Mutating a nanobody against a Chitinophagaceae lipocalin-like protein

Target, a lipocalin-like domain-containing protein from Chitinophagaceae: MKRILLSLVIIIAFASCDTLQNASNSTGSVFTLNGQWKLNSNLPENTIVGTIVTVTPFVAEGKITLLANNSQCYRENDVKWKDIVTDKAGGFNLNNLLMTCTGGVMNYVPATIKVVNNDEIRLVGKNVAGAENTQVWMRVK

Starting nanobody, numbered sequentially along the chain: QVQLQESGGGLVQAGGSLRLSCAVSGIPASTYNAYWYRQAPGKQRELVAIIERDGSTDYADSAKGRFTISRDNTKNTVYLQMDNLKPEDTAVYYCNAAFRLVLYWGQGTQVTVSS

Structure prediction before any mutation:
């Protein structure tokens, strides 16, 4: 994370650029969901960490283009994220694919993507156990 | 190139009114959803108002009845009329447009409401 000089914090008292410190909830002037995203964290078990989902322009979908740590029977080219639309909180709503090897049925559940910055998003929704879960996805450069 | 340019902020006494404008270039009018957000010092950015491509609107509870979002497609401009302003409305106000999975943000305009 590149830090803008503390001088913005001081504008209130010390001429600091504090508006950039609050930008941890901001993506700057432009954010695109298009591109490749690698799953960095999926606590508690970090299932499929390292998996890459690719979002292409004009298709409201993200497809698995690389699998990692996959004990859940995901397959390459599975549509991991579908029906992607912008939400009312400055992020995206979608249907997230949850797989288990025992079910055999693809299961899409509602989820929300929250934008942290240009290179980090967080997917929030229920996991296969039905518990609310947050995944951290990082942009692949 | 897509650009969003906010204007209309300033200093106003409590009970007063301001009209914010967001001039949009680089995307066609009526093809995007538009939003106004605000961020007070030390707080997270919060949604204020939404206008969707079809013209439907929605508001945060703190804005209902006092703020009106609107759009002029001939000027490709989104507005926020803010009436009966309160000191707690003091914040930087940001325009946001969403088009094809891309979120565009303006640079913000400061609104300061004094008692």
């Amino acid at each position: 994370m590149k830090r803008i000089l503390l001088s913005l914090v001081i504008i209130i008292a010390f001429a600091s650029c504090d508006t950039l410190q609050n930008a941890s909830n901001s993506t700057g002037s432009v954010f695109t969901l298009n591109g490749q995203w690698k799953l960095n964290s999926n606590l508690p078990e970090n299932t499929i960490v390292g998996t890459i989902v690719t979002v292409t322009p004009f298709v409201a979908e993200g497809k698995i283009t690389l699998l990692a740590n996959n004990s859940q029977c995901y397959r390459e080219n599975d549509v991991k994220w579908k029906d992607i639309v912008t939400d009312k909180a400055g992020g995206f709503n979608l249907n997230n694919l949850l797989m288990t090897c025992t079910g055999g049925v693809m299961n899409y559940v509602p989820a929300t993507i929250k934008v942290v910055n240009n290179d980090e998003i967080r997917l929030v929704g229920k996991n296969v156990a039905g518990a609310e879960n947050t995944q951290v996805w990082m942009r692949v450069k | 190139q897509v650009q969003l340019q906010e204007s209309g902020g300033g200093l106003v006494q409590a009970g007063g009114s301001l009209r914010l404008s967001c001039a949009v270039s680089g995307i066609p009018a009526s093809t995007y959803n538009a939003y106004w957000y605000r961020q007070a010092p030390g707080k997270q950015r919060e949604l204020v108002a939404i206008i969707e491509r079809d013209g439907s609107t929605d508001y945060a509870d703190s804005a209902k009845g006092r703020f009106t979002i609107s759009r002029d497609n001939t000027k490709n401009t989104v507005y926020l009329q803010m009436d009966n302003l309160k000191p707690e409305d003091t914040a930087v106000y940001y325009c946001n447009a969403a088009f094809r999975l891309v979120l565009y943000w303006g640079q913000g305009t400061q609104v300061t409401v004094s008692s």

All structures and binding outcomes here are computer predictions, not measurements.

Step 1 makes I50L and E52D in CDR2 and L101I in CDR3. Binder I50 rests against target K88, which E52 only grazes. Binder L101 pairs its backbone with target L33 and nestles against L33, I84 and F92. The predicted effect is strongly negative. The variant cannot be placed reliably, so these conservative mutations leave no contacts to interpret, and none is kept.

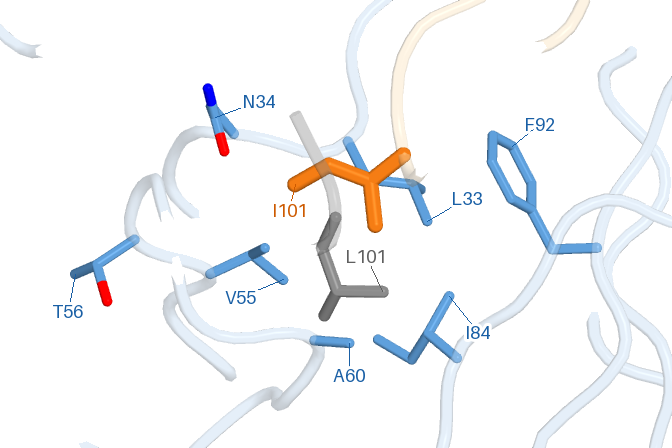
L101I near target L33, I84 and F92, with the old side chain gray, the new one orange and target residues blue. Dashes in these pictures mark polar contacts in a single prediction; the text follows the consensus of the predictions, so the two can differ.

Step 2 is V102T in CDR3, where the valine lies against target T32. The modelled interaction gets stronger. Threonine preserves that contact and adds hydrogen bonds to target T32 and N34. It is about the size of valine, so the gain probably comes from offering a hydroxyl to polar neighbors without crowding them. This becomes the working design.

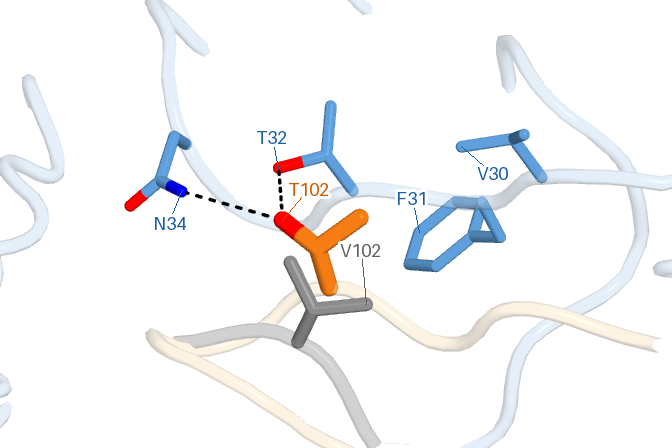
V102T beside target T32 and N34.

Step 3 tries L101V alone, replacing the leucine that touches target I84 and F92 and bonds to the L33 backbone. It is predicted to be deleterious. Valine retains the backbone bond and touches L33 and I84, but loses F92. The pose shifts, and binder R100 loses its backbone hydrogen bond to target N34. Valine seems too short to span this hydrophobic patch, and leucine stays.

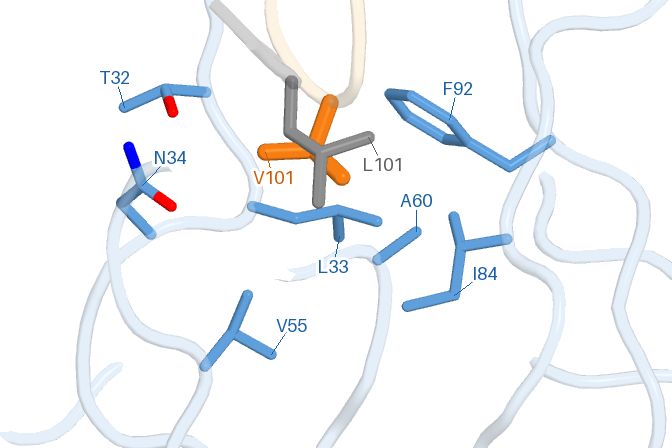
L101V among target L33, I84 and F92.

Step 4 combines N33D in CDR1 with T57I and D58E in CDR2. Binder N33 brushes target T86, T57 has no lasting contact, and D58 forms a salt bridge with target K88. The predicted effect is positive. Binder D33 and I57 engage no more than their predecessors, while E58 keeps the salt bridge and also lies against K88. Glutamate's extra reach may help, though it is not tested alone. All three join the working design.

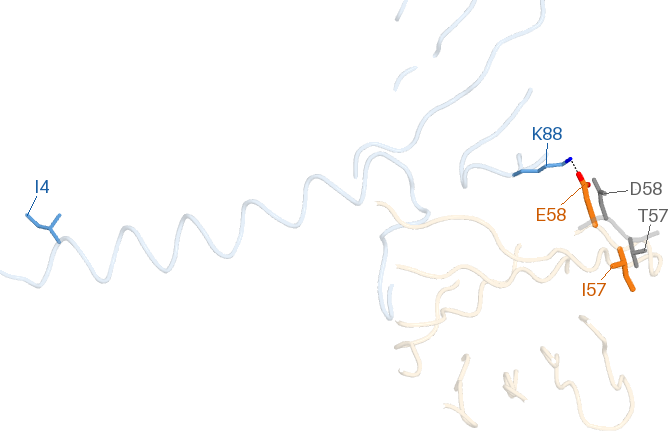
D58E and T57I, with target K88 and I4.

Step 5 introduces E58I, R100F and L101F. Binder E58 holds the salt bridge to target K88, R100 bonds to N34 through its backbone and touches F58, and L101 meets I84 and F92. The modelled interaction gets much weaker. Binder I58 still touches K88, but the salt bridge passes to binder E52. Binder F100 lacks the N34 bond, and F101 spreads onto target F58, V59 and A60. The added hydrophobic contact may not repay the lost polar pairings, or the rings may fit poorly. The set is dropped.

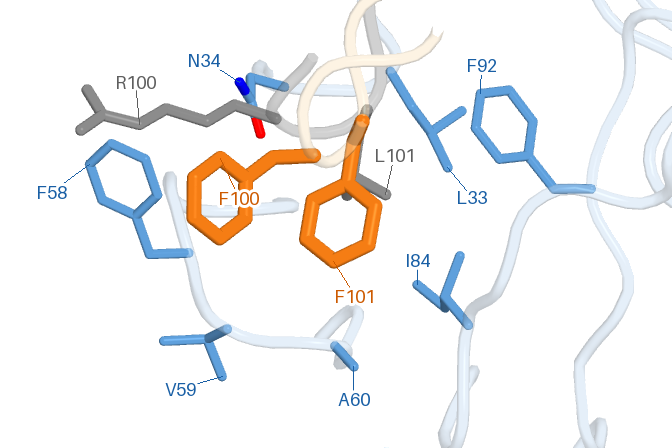
L101F and R100F near target N34, F58, I84 and F92.

Step 6 is R53S, at a CDR2 position with no persistent target contact. The mutation is predicted to be neutral. Serine makes no steady contact either, which suggests this side chain matters little to the interface. The working design keeps arginine.

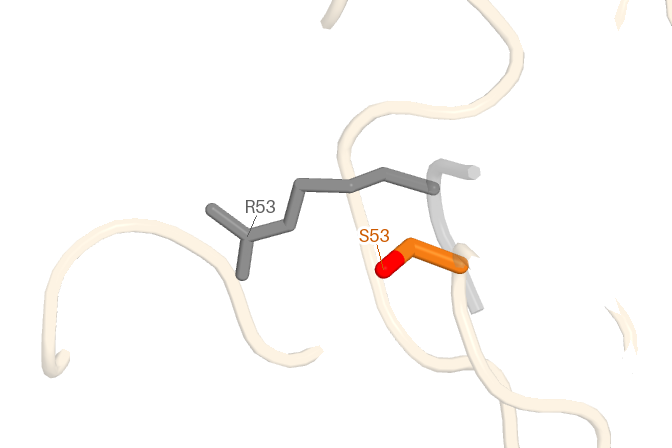
R53S, with no target residue close enough to draw.

Step 7 tests T102M, replacing the threonine that hydrogen bonds to target T32 and N34. The predicted effect is strongly negative. Methionine still leans on T32, but its bonds to both residues are gone, as is the backbone bond from binder R100 to N34. Binder Y35 gains a bond to the target D87 backbone and L103 gains contact with target F31, apparently too little to replace the hydroxyl. Threonine stays.

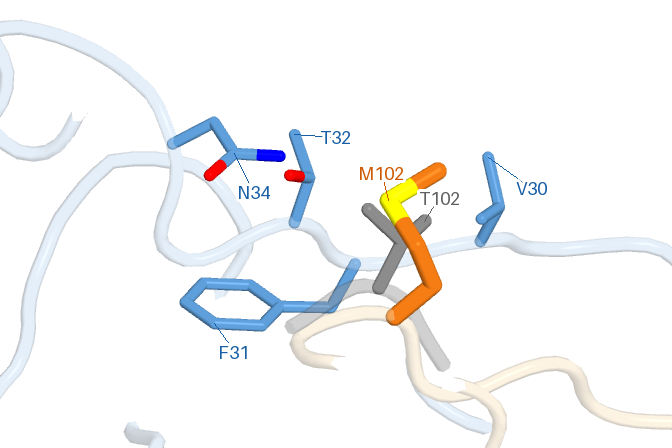
T102M next to target T32 and N34.

Step 8 brings together Y35F, L101D and L103K. Binder Y35 in CDR1 hydrogen bonds to target T86. Binder L101 and L103 pair their backbones with target L33 and F31, and both side chains touch F92. The combination is predicted to be highly deleterious, and yields no trustworthy complex. Putting charges against a hydrophobic patch is a plausible cause, though a hydroxyl is removed too. None is carried forward.

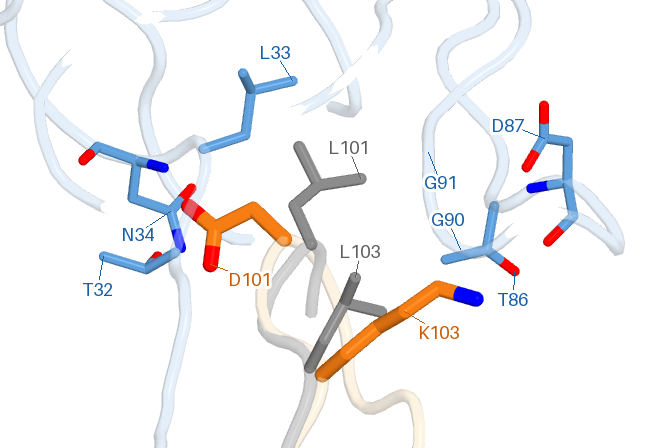
L103K and L101D overlaid on the earlier pose, near target L33, T86 and G90.

Step 9 makes L101R by itself, again at the leucine against target I84 and F92. The modelled interaction gets far weaker, with no dependable binding pose. A long, charged side chain probably suits this nonpolar spot poorly, so leucine remains.

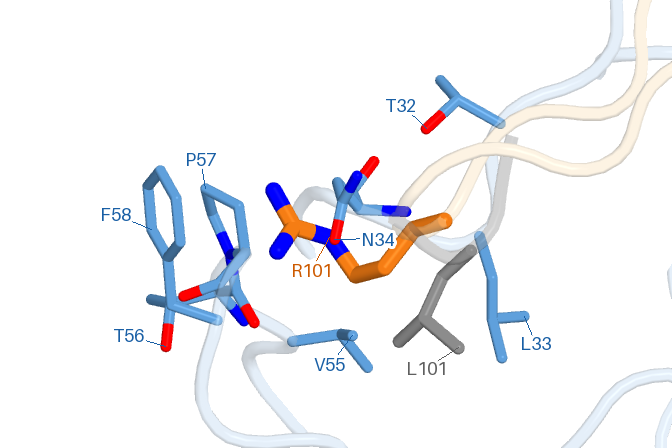
L101R overlaid on the earlier pose, near target L33, V55 and F58.

Step 10 makes S30G and Y35K in CDR1, and E52K and R53S in CDR2. Of the old residues, only Y35 steadily engages the target, through its hydrogen bond to T86. Together they are predicted to be beneficial. Binder K35 bonds to both target T86 and the D87 backbone, while the other three remain uninvolved. Binder L47 now rests on target K88 and E58 no longer lies along it, though the salt bridge survives. Lysine's flexible amine may suit these polar groups, but the credit cannot be separated. The working design takes all four.

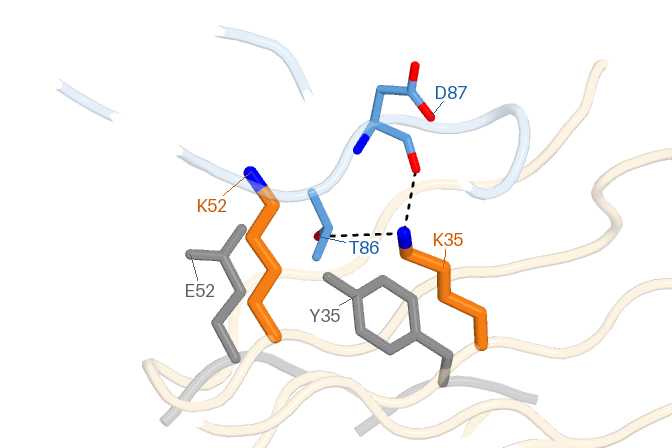
Y35K and E52K, with target T86 and D87.

Step 11 combines D33G, R100P, L103R and Y104F. Binder D33 skims target T86, R100 touches P57 and bonds to N34 through its backbone, L103 meets F31 and F92, and Y104 covers V30. The predicted effect is sharply negative, and the model finds no convincing placement. Proline lacks a backbone NH and arginine brings charge to a hydrophobic site, so either could be responsible. The set is discarded.

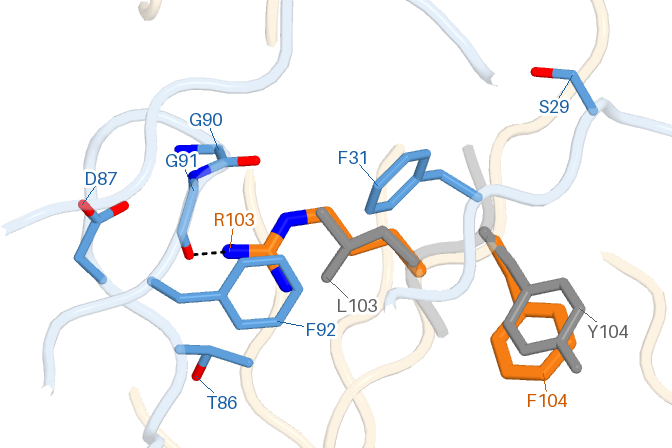
L103R and Y104F near target S29, F31 and F92.

Step 12 returns to T102M in the updated working design, where the threonine touches and hydrogen bonds to target T32. Once more the modelled interaction gets much weaker. Methionine keeps the touch and loses the bond, while binder L101 gains contact with target L33. The same result in both backgrounds supports a need for a small polar residue, and T102 is retained.

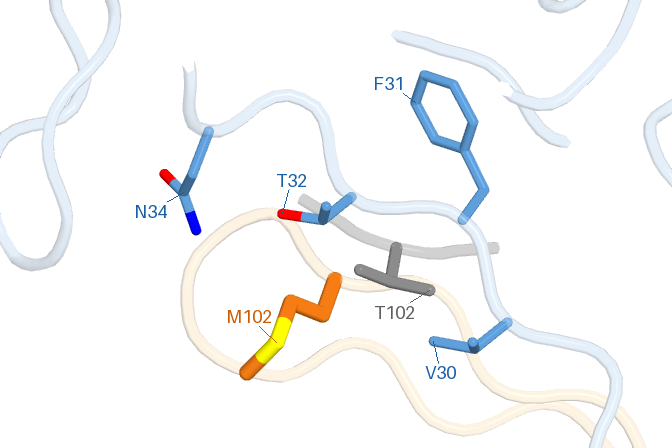
T102M alongside target V30, T32 and N34.

Step 13 makes E58N, R100H, T102Y and L103I. The old residues supply, respectively, the salt bridge to target K88, contacts with N34 and P57, the hydrogen bond to T32, and contacts with F31 and F92. The group is predicted to be strongly deleterious. Binder N58 loses K88 and Y102 touches T32 without bonding. Binder H100 trades target P57 for F58, and I103 adds T86. The pose moves, and binder Q107 leaves target T27. The lost polar contacts are likely contributors, and the working design stands.

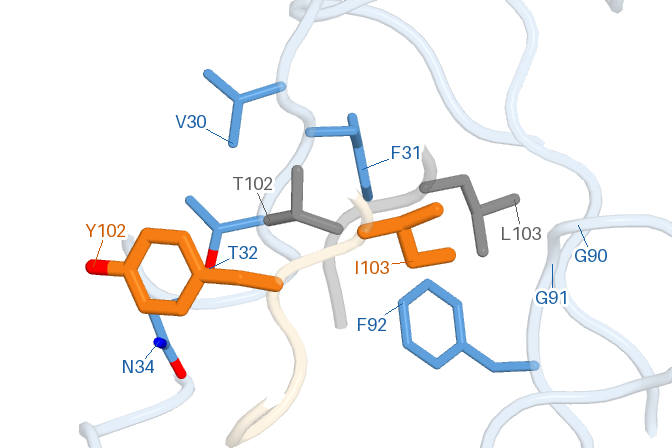
L103I and T102Y near target F31, T32 and F92.

Step 14 applies R100L, L103Y and Y104S, whose original side chains lie against target P57, F92 and V30, respectively. The predicted effect is heavily negative. Binder L100 keeps the N34 bond and turns to target F58. Binder Y103 adds contacts with target T86, G90 and G91, and bonds to the D87 and G91 backbones. However, S104 hardly reaches target S29 and V30, and binder Q107 loses T27. Loosening this end of the interface may outweigh the new contacts, although no mutation is isolated. These are not kept.

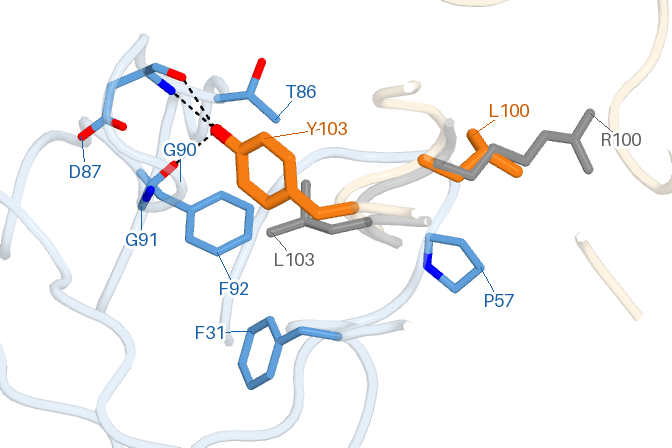
L103Y and R100L, with target P57, D87, G91 and F92.

Step 15 rewrites a stretch of CDR3 with L101Y, T102M, L103F and Y104E. The leucines share target F92, T102 bonds to T32, and Y104 lies over V30. The modelled interaction gets far weaker, and no reliable pose emerges. T102M is already predicted to be costly alone, and bulkier rings and a charge beside V30 may add to that. The variant is set aside.

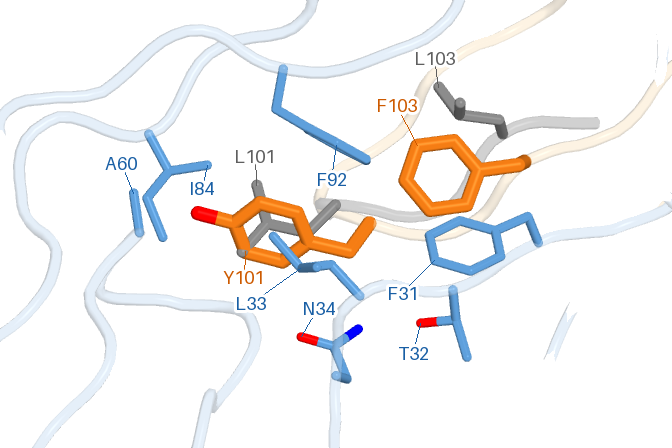
L101Y and L103F overlaid on the earlier pose, near target F31, L33, I84 and F92.

The best design overall comes from step 10 and carries S30G, N33D, Y35K, E52K, R53S, T57I, D58E and V102T. Its predicted binding is far better than the start's, and its interface is modelled with confidence.

Final nanobody: QVQLQESGGGLVQAGGSLRLSCAVSGIPAGTYDAKWYRQAPGKQRELVAIIKSDGSIEYADSAKGRFTISRDNTKNTVYLQMDNLKPEDTAVYYCNAAFRLTLYWGQGTQVTVSS

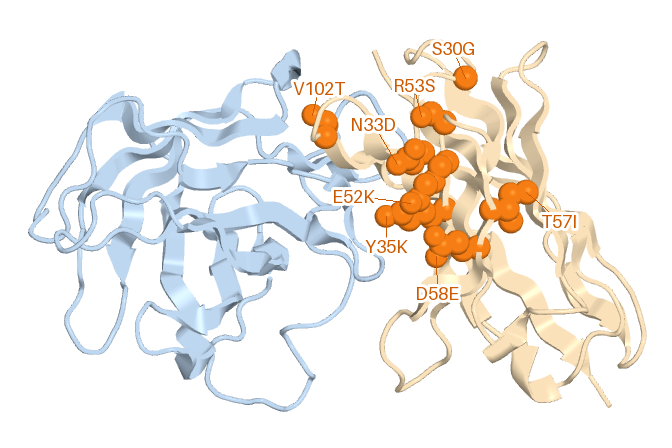
The final complex, with the target pale blue, the binder pale orange and the mutated side chains as orange spheres.

The predictions favor a binder that runs alongside the target's strand, with the backbones of binder 101, 103 and 105 bonded to target L33, F31 and S29. Position 101 does best as leucine against target I84 and F92, and position 102 as a small hydroxyl-bearing threonine at target T32. The best design also retains binder L103 on target F92, Y104 on V30 and R100 at N34 and P57, although these are only changed in groups.

Around target K88, the predictions favor an acidic residue at binder 58, supported by binder Y37, L47 and I50. A hydrogen bond donor such as lysine at binder 35 suits target T86 and the D87 backbone. They disfavor shortening or charging position 101 and placing methionine at 102, and every combination with a charge or ring at 101 or 103 also fares badly. Extra contacts are a poor guide when they come at the expense of existing hydrogen bonds or close fit.